The target is a WxL domain-containing protein from Lactiplantibacillus.

Target sequence: MTTTDPNNPATNNTGTLTLDVAPKTIDFGTVTTSNAAKTYTAIGNYNQYLQVSDKRTTANGWQVNVKQDRTLTNASNNHVLTGAVIHLPQGTARNSLNEPASVADSNLVVAPSVSVTTADQVVFSAPNRAGVGKATSTNTWNAGAVTLSIPKLTAQVGNYTNNLVWTLVAATTN

Starting binder sequence: MSDDDRSGEVEVENADPESGKGRYRLRTRSELKFVFATEEQLEALFREWNAQEFPDSSPEERAARRAAFFAELERRAQ

Computed backbone of the complex, before any changes:
Amino acid sequence: MTTTDPNNPATNNTGTLTLDVAPKTIDFGTVTTSNAAKTYTAIGNYNQYLQVSDKRTTANGWQVNVKQDRTLTNASNNHVLTGAVIHLPQGTARNSLNEPASVADSNLVVAPSVSVTTADQVVFSAPNRAGVGKATSTNTWNAGAVTLSIPKLTAQVGNYTNNLVWTLVAATTN
Amino acid sequence: MSDDDRSGEVEVENADPESGKGRYRLRTRSELKFVFATEEQLEALFREWNAQEFPDSSPEERAARRAAFFAELERRAQ
């Protein structure tokens, strides 16, 4: 029996263009409040990754966008952490058709960083060029490279959650 | 066995990704979470964690573990 990677579980999406994997959780843990501006690193020294499979007859490119579904908000009293920003680091893109597949794929596009907002931003893409992004492509980073910046005088005791929303989009074609 | 219960939400703008007419979209989510706590709450968290995970530790071991616990919190906050 094969177990999944609990940090990067399968989405079980089906079809010819799929977002197969995204990280399960981005966890900053429990940290002390401060009136000073602070940047916190997420817990973990392990891989997080996105995986896209493109099995289309005419593979015309694709992109993965990221946004947050809301500004971080205290679950109990709805206090909003105005100005808090989640930062995704640059990942390393790879493709299963490369020989060896472990070599970074320079034809795939990886954002150098993402400051997450409620609007979609491209984090990982394959341009519409022959052979790029076909089969299985991944974008991998270290969990502990994800950060959260909090402006001065903003932190308030409480539990905070939101979701990062990953959207796979087929590239527009002719 | 599968511990994956993230069956992705699927929003499909164009049901056929090979059609070339408009955009095919597929979404999934990652939960993001953290807790802001006071120093007193963090002391309590350490005390509970230490008692639960290391119930037989000596006072010296507990003091060293506490120092490491707070040093890591400081390291992760800049």

Every structure and effect reported here came from computational prediction, and none was measured.

The first design swapped R27->I, L32->Q and R76->K in the binder, and was expected to lower affinity for the target greatly. No reliable complex emerged, so only the old contacts offered clues. L32, on the binder's second strand, had sat among the target's I26, F28, L72, I86 and L164, an oily pocket poorly suited to glutamine. Binder R76 had hydrogen-bonded to the target's backbone, while R27 had lain against target V165 and T167. Any of the swaps could have contributed.

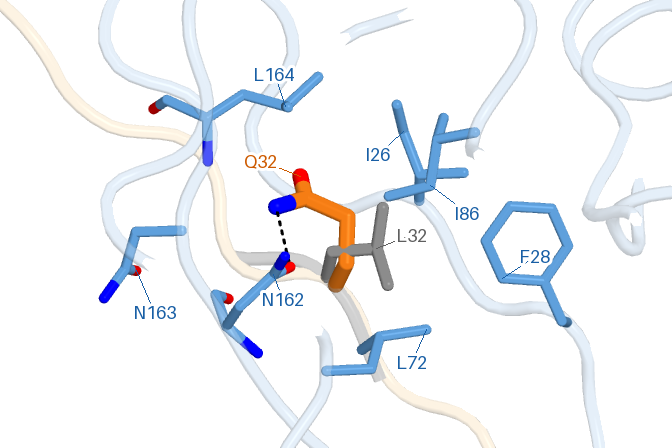
Binder L32->Q near target I26, F28, I86 and L164, with the old side chain in gray, the new one in orange and target residues in blue. The close-ups each come from a single predicted structure, whose polar contacts are dashed; the text counts only contacts that most of the models share.

Carrying F36->L, the binder was predicted to bind better than the starting design. Near the end of the second strand, leucine kept the backbone hydrogen bond to target G158 and still touched A155, Q156 and Y160. It gave up the ring's contacts with target V31 and Y40, but binder F34 now reached both. The smaller side chain may have let its neighbor settle in, so fewer contacts at one position need not mean a poorer interface. This design became the running best.

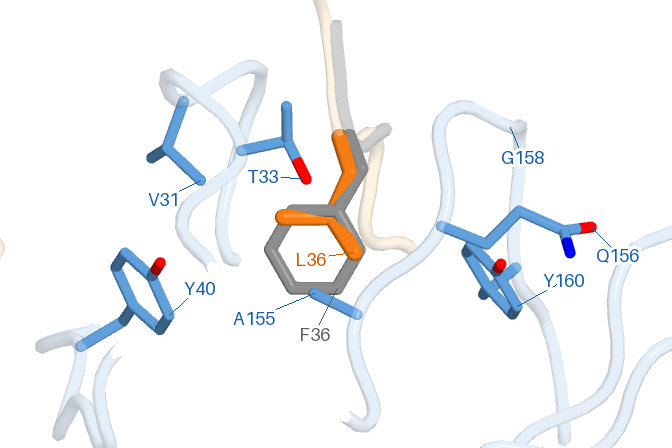
Binder F36->L among target V31, Y40, A155 and Y160.

The V10->N, E18->F and L36->H form of the binder was modelled to grip the target less tightly. It docked differently, with H36 touching only target V157 and missing the backbone bond to G158. In a binder loop, F18 lost glutamate's hydrogen bonds to target T57, while position 10 had hardly engaged the target to begin with. A polar histidine may have suited leucine's largely hydrophobic site poorly, though its effect was not isolated.

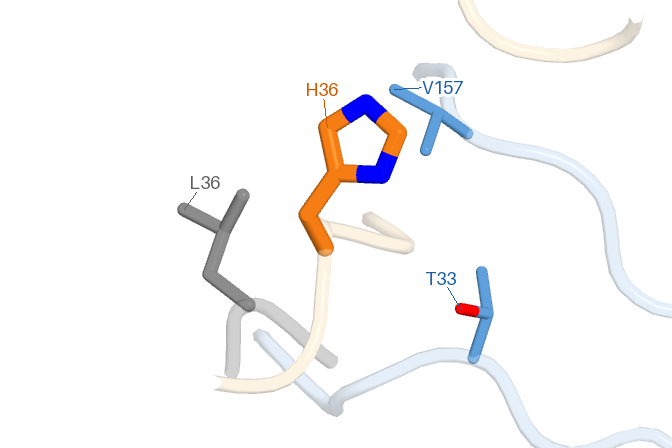
Binder L36->H with target T33 and V157, the old binder overlaid on the new pose.

Swapping K33->Q and L42->Q in the binder was expected to lower affinity sharply. K33 had made backbone bonds to target I26 and F28, whereas Q33 bonded to G29 and V31, the former partners of binder V35. The strand had apparently slipped by two residues. On the first helix, position 42 also lost touch with target T30 and T32. The contacts did not reveal which swap caused the move.

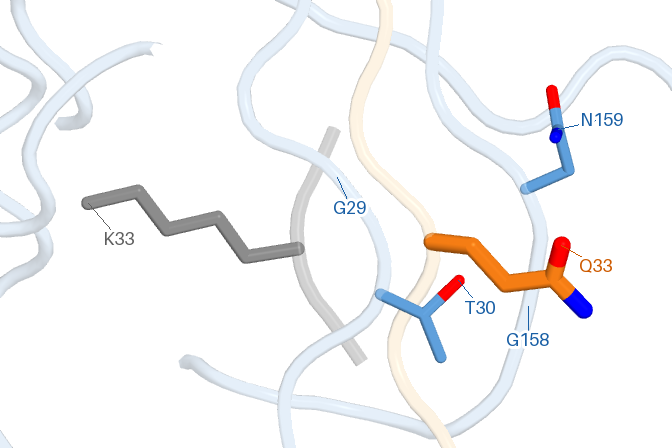
Binder K33->Q near target G29 and T30, with the old binder superimposed on the new pose.

With V35->N, the binder was predicted to bind about as well as the running best. Asparagine preserved the backbone bonds to target G29 and V31, stayed against T30 and N159, and added a hydrogen bond to T30. With polar neighbors and much of its grip coming from the backbone, this position seemed able to accept either side chain. The extra bond brought no clear benefit, and valine stayed.

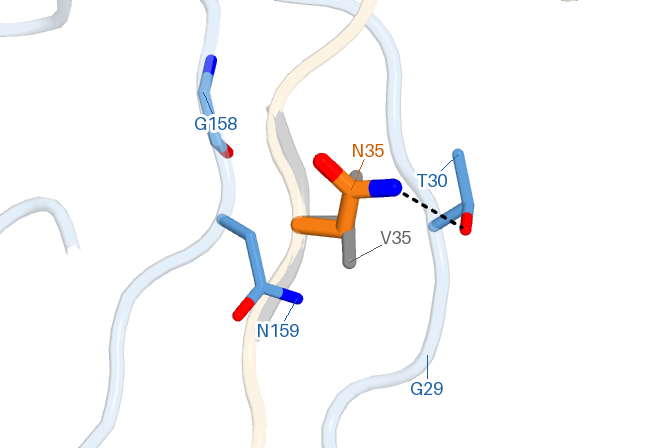
Binder V35->N beside target G29, T30 and N159.

The L32->E and L42->D form was computed to hold the target less tightly. E32 found a hydrogen bond to the backbone of target L164 but lost contact with F28 and L72. D42 traded leucine's packing against target T30 and T32 for a hydrogen bond to T32. Burying a charge is costly because it must shed its surrounding water, so E32 was a plausible culprit, although both swaps removed hydrophobic contact.

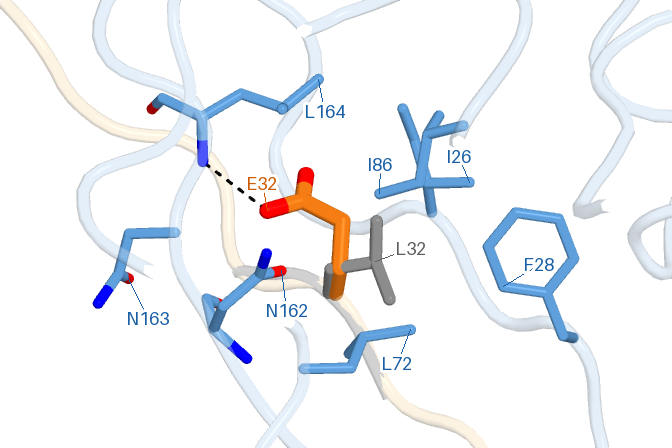
Binder L32->E amid target I26, F28, L72, I86 and L164.

Together, F34->I and A77->S in the binder were expected to raise affinity. Isoleucine, a branched residue that favors strands, kept the backbone bond to target Y160 and contacts with F28, V31, Y40 and L148. It no longer reached target L81 and I150, but binder L36 now did, and also touched Y40. Near the binder's tail, S77 rested against target Y40 as alanine had. Better sharing of space between positions 34 and 36 was a reasonable explanation, though serine might have helped. Both swaps entered the running best.

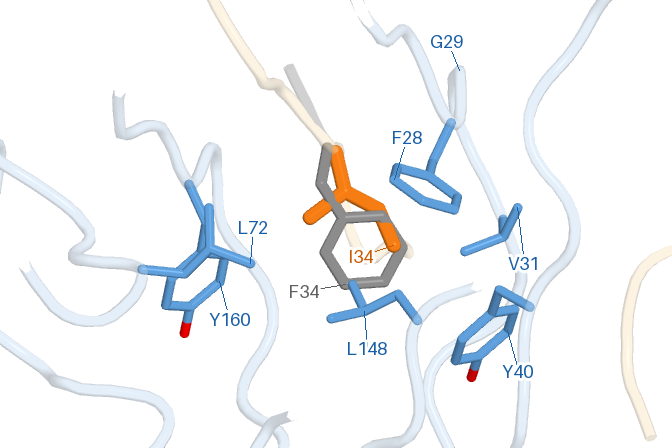
Binder F34->I surrounded by target F28, V31, Y40, L148 and Y160.

Carrying R76->H, the binder was predicted to bind worse than the running best. From the second helix, arginine had extended to the backbones of target F28 and T41 and lain against I43. Histidine still hydrogen-bonded to T41 but reached neither F28 nor I43, and binder L73 lost contact with target V31. This lone swap suggested that arginine's length and multiple hydrogen-bond donors helped fasten the helix to the target.

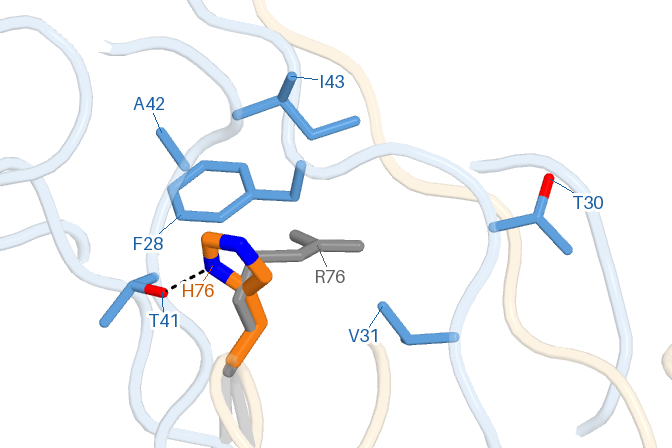
Binder R76->H near target F28, T41 and I43.

The L26->M, R29->Y and E31->F form was modelled to grip the target more tightly. All three positions lay along the second strand. The longer, flexible M26 kept its backbone bond to target L168 and extended its contacts from N13 to T11, T18 and L19. Y29 lay against target V165 instead of N163, and F31 added contact with T161 while retaining its backbone bonds. Elsewhere, binder D4 gained a salt bridge to target R70, and binder D4 and R6 bonded through their backbones to target N163. Broader packing and a secured N-terminus could both have helped, with no single swap earning the credit. This became the running best.

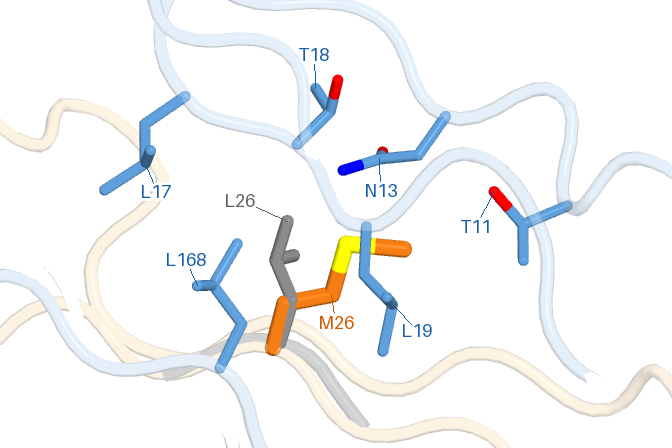
Binder L26->M alongside target T11, N13, T18 and L19.

Making Y24->F and L36->E in the binder was expected to lower affinity substantially. Without its hydroxyl, loop residue 24 lost the hydrogen bond to target L17's backbone. E36 left the pocket around target Y40, L81 and I150 and touched only V157, much as histidine had. The strand slid, with F24 taking over M26's backbone bond to target L168, and the N-terminal bonds disappeared. A charge in the hydrophobic pocket was a likely cause, but the missing hydroxyl could also have mattered.

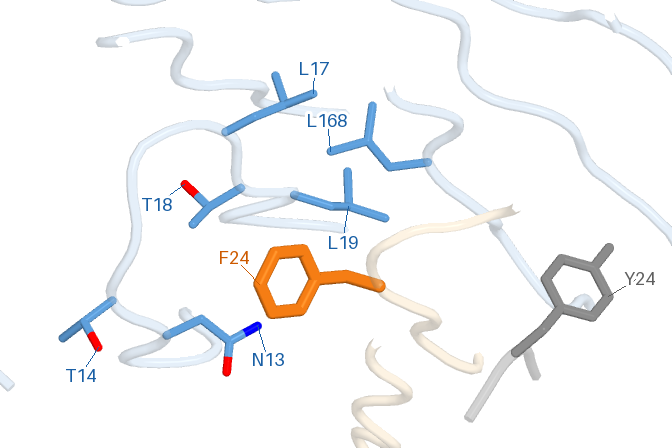
Binder Y24->F near target N13, L17, T18 and L168, with the old binder overlaid on the new pose.

Carrying E18->D, the binder was predicted to bind much like the running best. The shorter acid stayed against target R56 but lost the hydrogen bond to the backbone of T57. That loop contact therefore seemed dispensable, at least while a negative charge remained near the arginine. The swap was not kept.

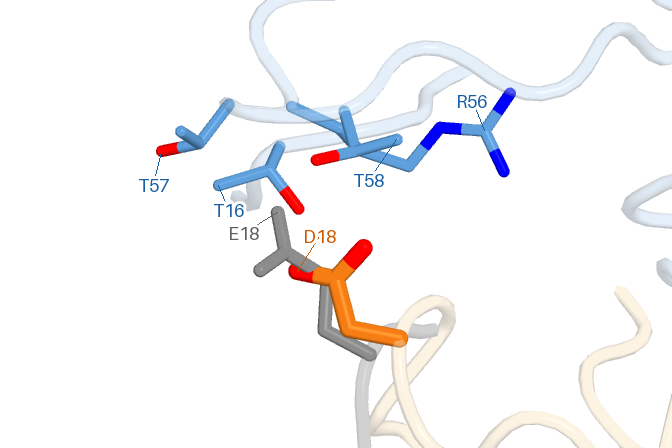
Binder E18->D next to target R56 and T57.

The I34->V and S77->L form was computed to grip the target less tightly. Valine, one carbon smaller, still touched target F28 and L148 but fell short of V31 and Y40, and binder L36 lost Y40 too. L77 added contact with target K38, without rescuing the design. If position 34 was responsible, its pocket favored an intermediate size, with phenylalanine crowding it and valine underfilling it.

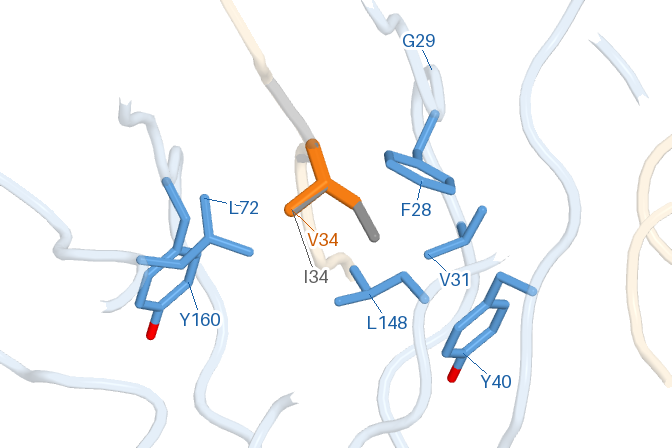
Binder I34->V among target F28, V31, Y40 and L148.

Swapping T38->A, R76->L and Q78->T in the binder was expected to cause a large drop in affinity. The complex could not be modelled with confidence. Previously, binder T38 had only grazed the target, and Q78 had bonded to target T39 through its backbone, which threonine could also do in principle. Suspicion thus fell mainly on L76, whose side chain could not donate arginine's hydrogen bonds.

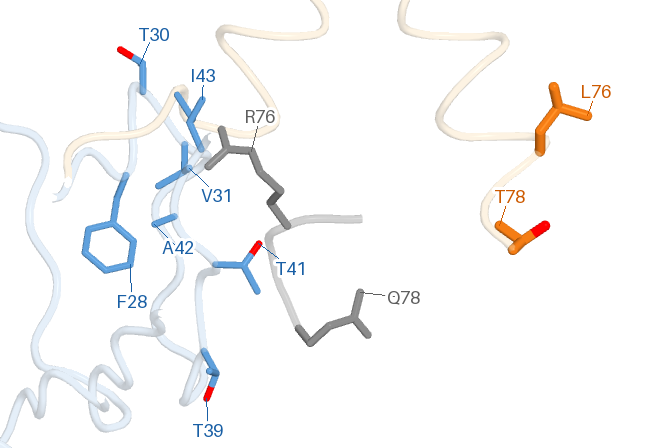
Binder R76->L and Q78->T near target F28, T39, T41 and I43, with the variant laid onto the earlier design's pose.

With D5->E and Y29->F, the binder was predicted to bind about the same as the running best. Position 5 remained on the fringe of the interface, and F29 lay against target V165 just as tyrosine had. The ring apparently sufficed without its hydroxyl. Neither swap was carried forward.

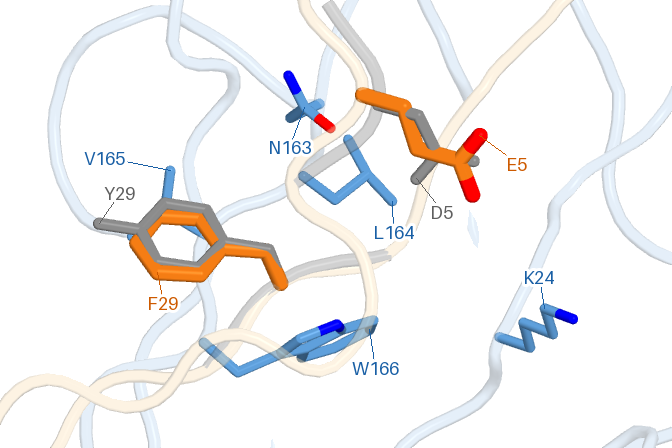
Binder Y29->F and D5->E with target K24, N163 and V165.

The S30->V and R76->S form was modelled to hold the target far less tightly. In the middle of the strand, binder S30 had hydrogen-bonded to target W166 and the backbone of P23. Valine added packing against target T25 and I26 but could make neither bond. S76 retained only the backbone link to target T41, and binder L42 and L45 both drew away from target T30. Losing polar anchors in two places probably outweighed the added packing.

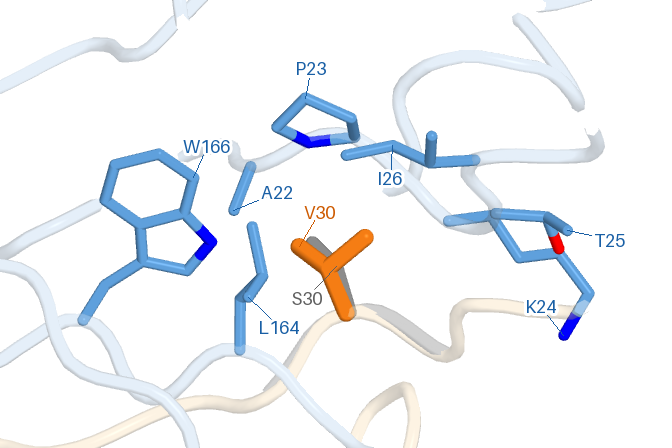
Binder S30->V between target P23, I26 and W166.

D5->E, Y29->L and L32->M in the binder were expected to lower affinity. M32 stayed against target I26, I86 and L164 but lost F28 and L72. L29 still touched target V165, yet the binder's N-terminal bonds to target R70 and N163 vanished. Since E5 had been tolerated alongside F29, the missing ring at 29 or the altered fit at 32 seemed likelier causes.

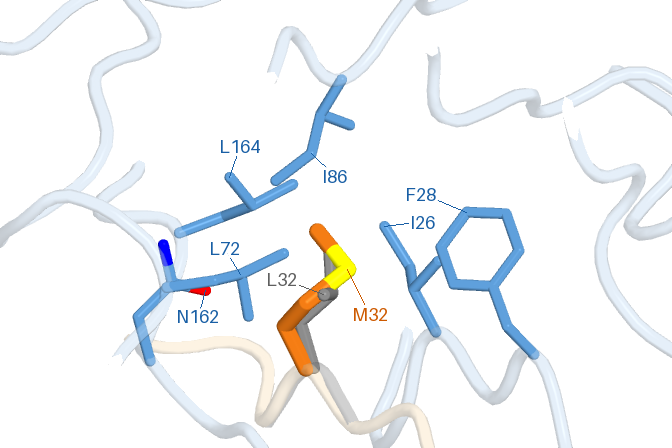
Binder L32->M near target I26, F28, L72 and I86.

Carrying L32->F and L42->G, the binder was predicted to bind worse than the running best. The ring reached target L148 but lost L164, and binder I34 and L36 both lost touch with target Y40, perhaps through crowding. Glycine removed position 42's contacts with target T30 and T32 and may also have loosened the helix, so the two effects could not be separated.

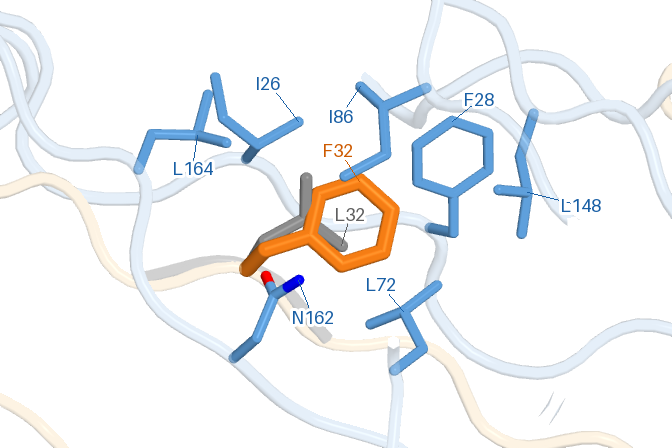
Binder L32->F amid target I26, F28, L72, I86 and L148.

The best design overall was the ninth, predicted to bind far better than the start, with a confidently modelled interface. It combined L26->M, R29->Y, E31->F, F34->I, F36->L and A77->S.

Final binder sequence: MSDDDRSGEVEVENADPESGKGRYRMRTYSFLKIVLATEEQLEALFREWNAQEFPDSSPEERAARRAAFFAELERRSQ

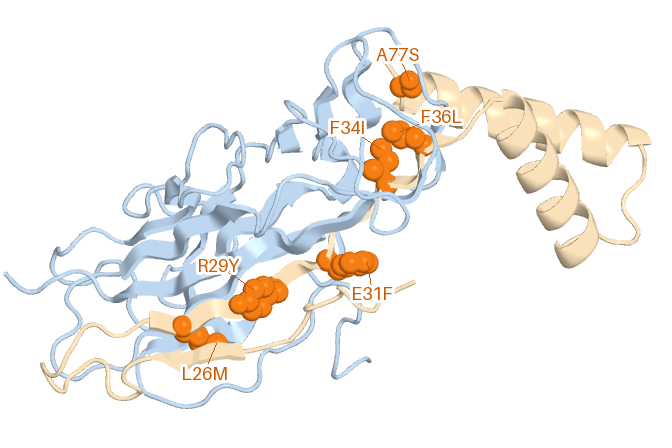
The whole final complex, with the target in pale blue, the binder in pale orange and side chains that differ from the start as orange spheres.

For this target, the predictions favored a long binder strand, roughly positions 26 to 37, held in register by backbone bonds to target K24 through T33 on one side and G158 through L168 on the other. Binder L32, I34 and L36 supplied its hydrophobic core, where medium-sized aliphatic side chains that left room for one another fared best. The favored strand also carried methionine at 26, a small hydrogen-bonding serine at 30, and aromatic rings at 29 and 31. Beyond it, the predictions favored arginine at binder position 76, reaching the target's backbone, and leucine at 42, against target T30 and T32.

Binder positions 5, 18, 29 and 35 tolerated the modest swaps D5->E, E18->D, Y29->F and V35->N. The predictions argued against polar or charged residues at 32 and 36, shrinking 34 to valine, removing the hydroxyl at 30, and replacing L42 or R76. Of those warnings, only the one at 76 was backed by a swap tested alone.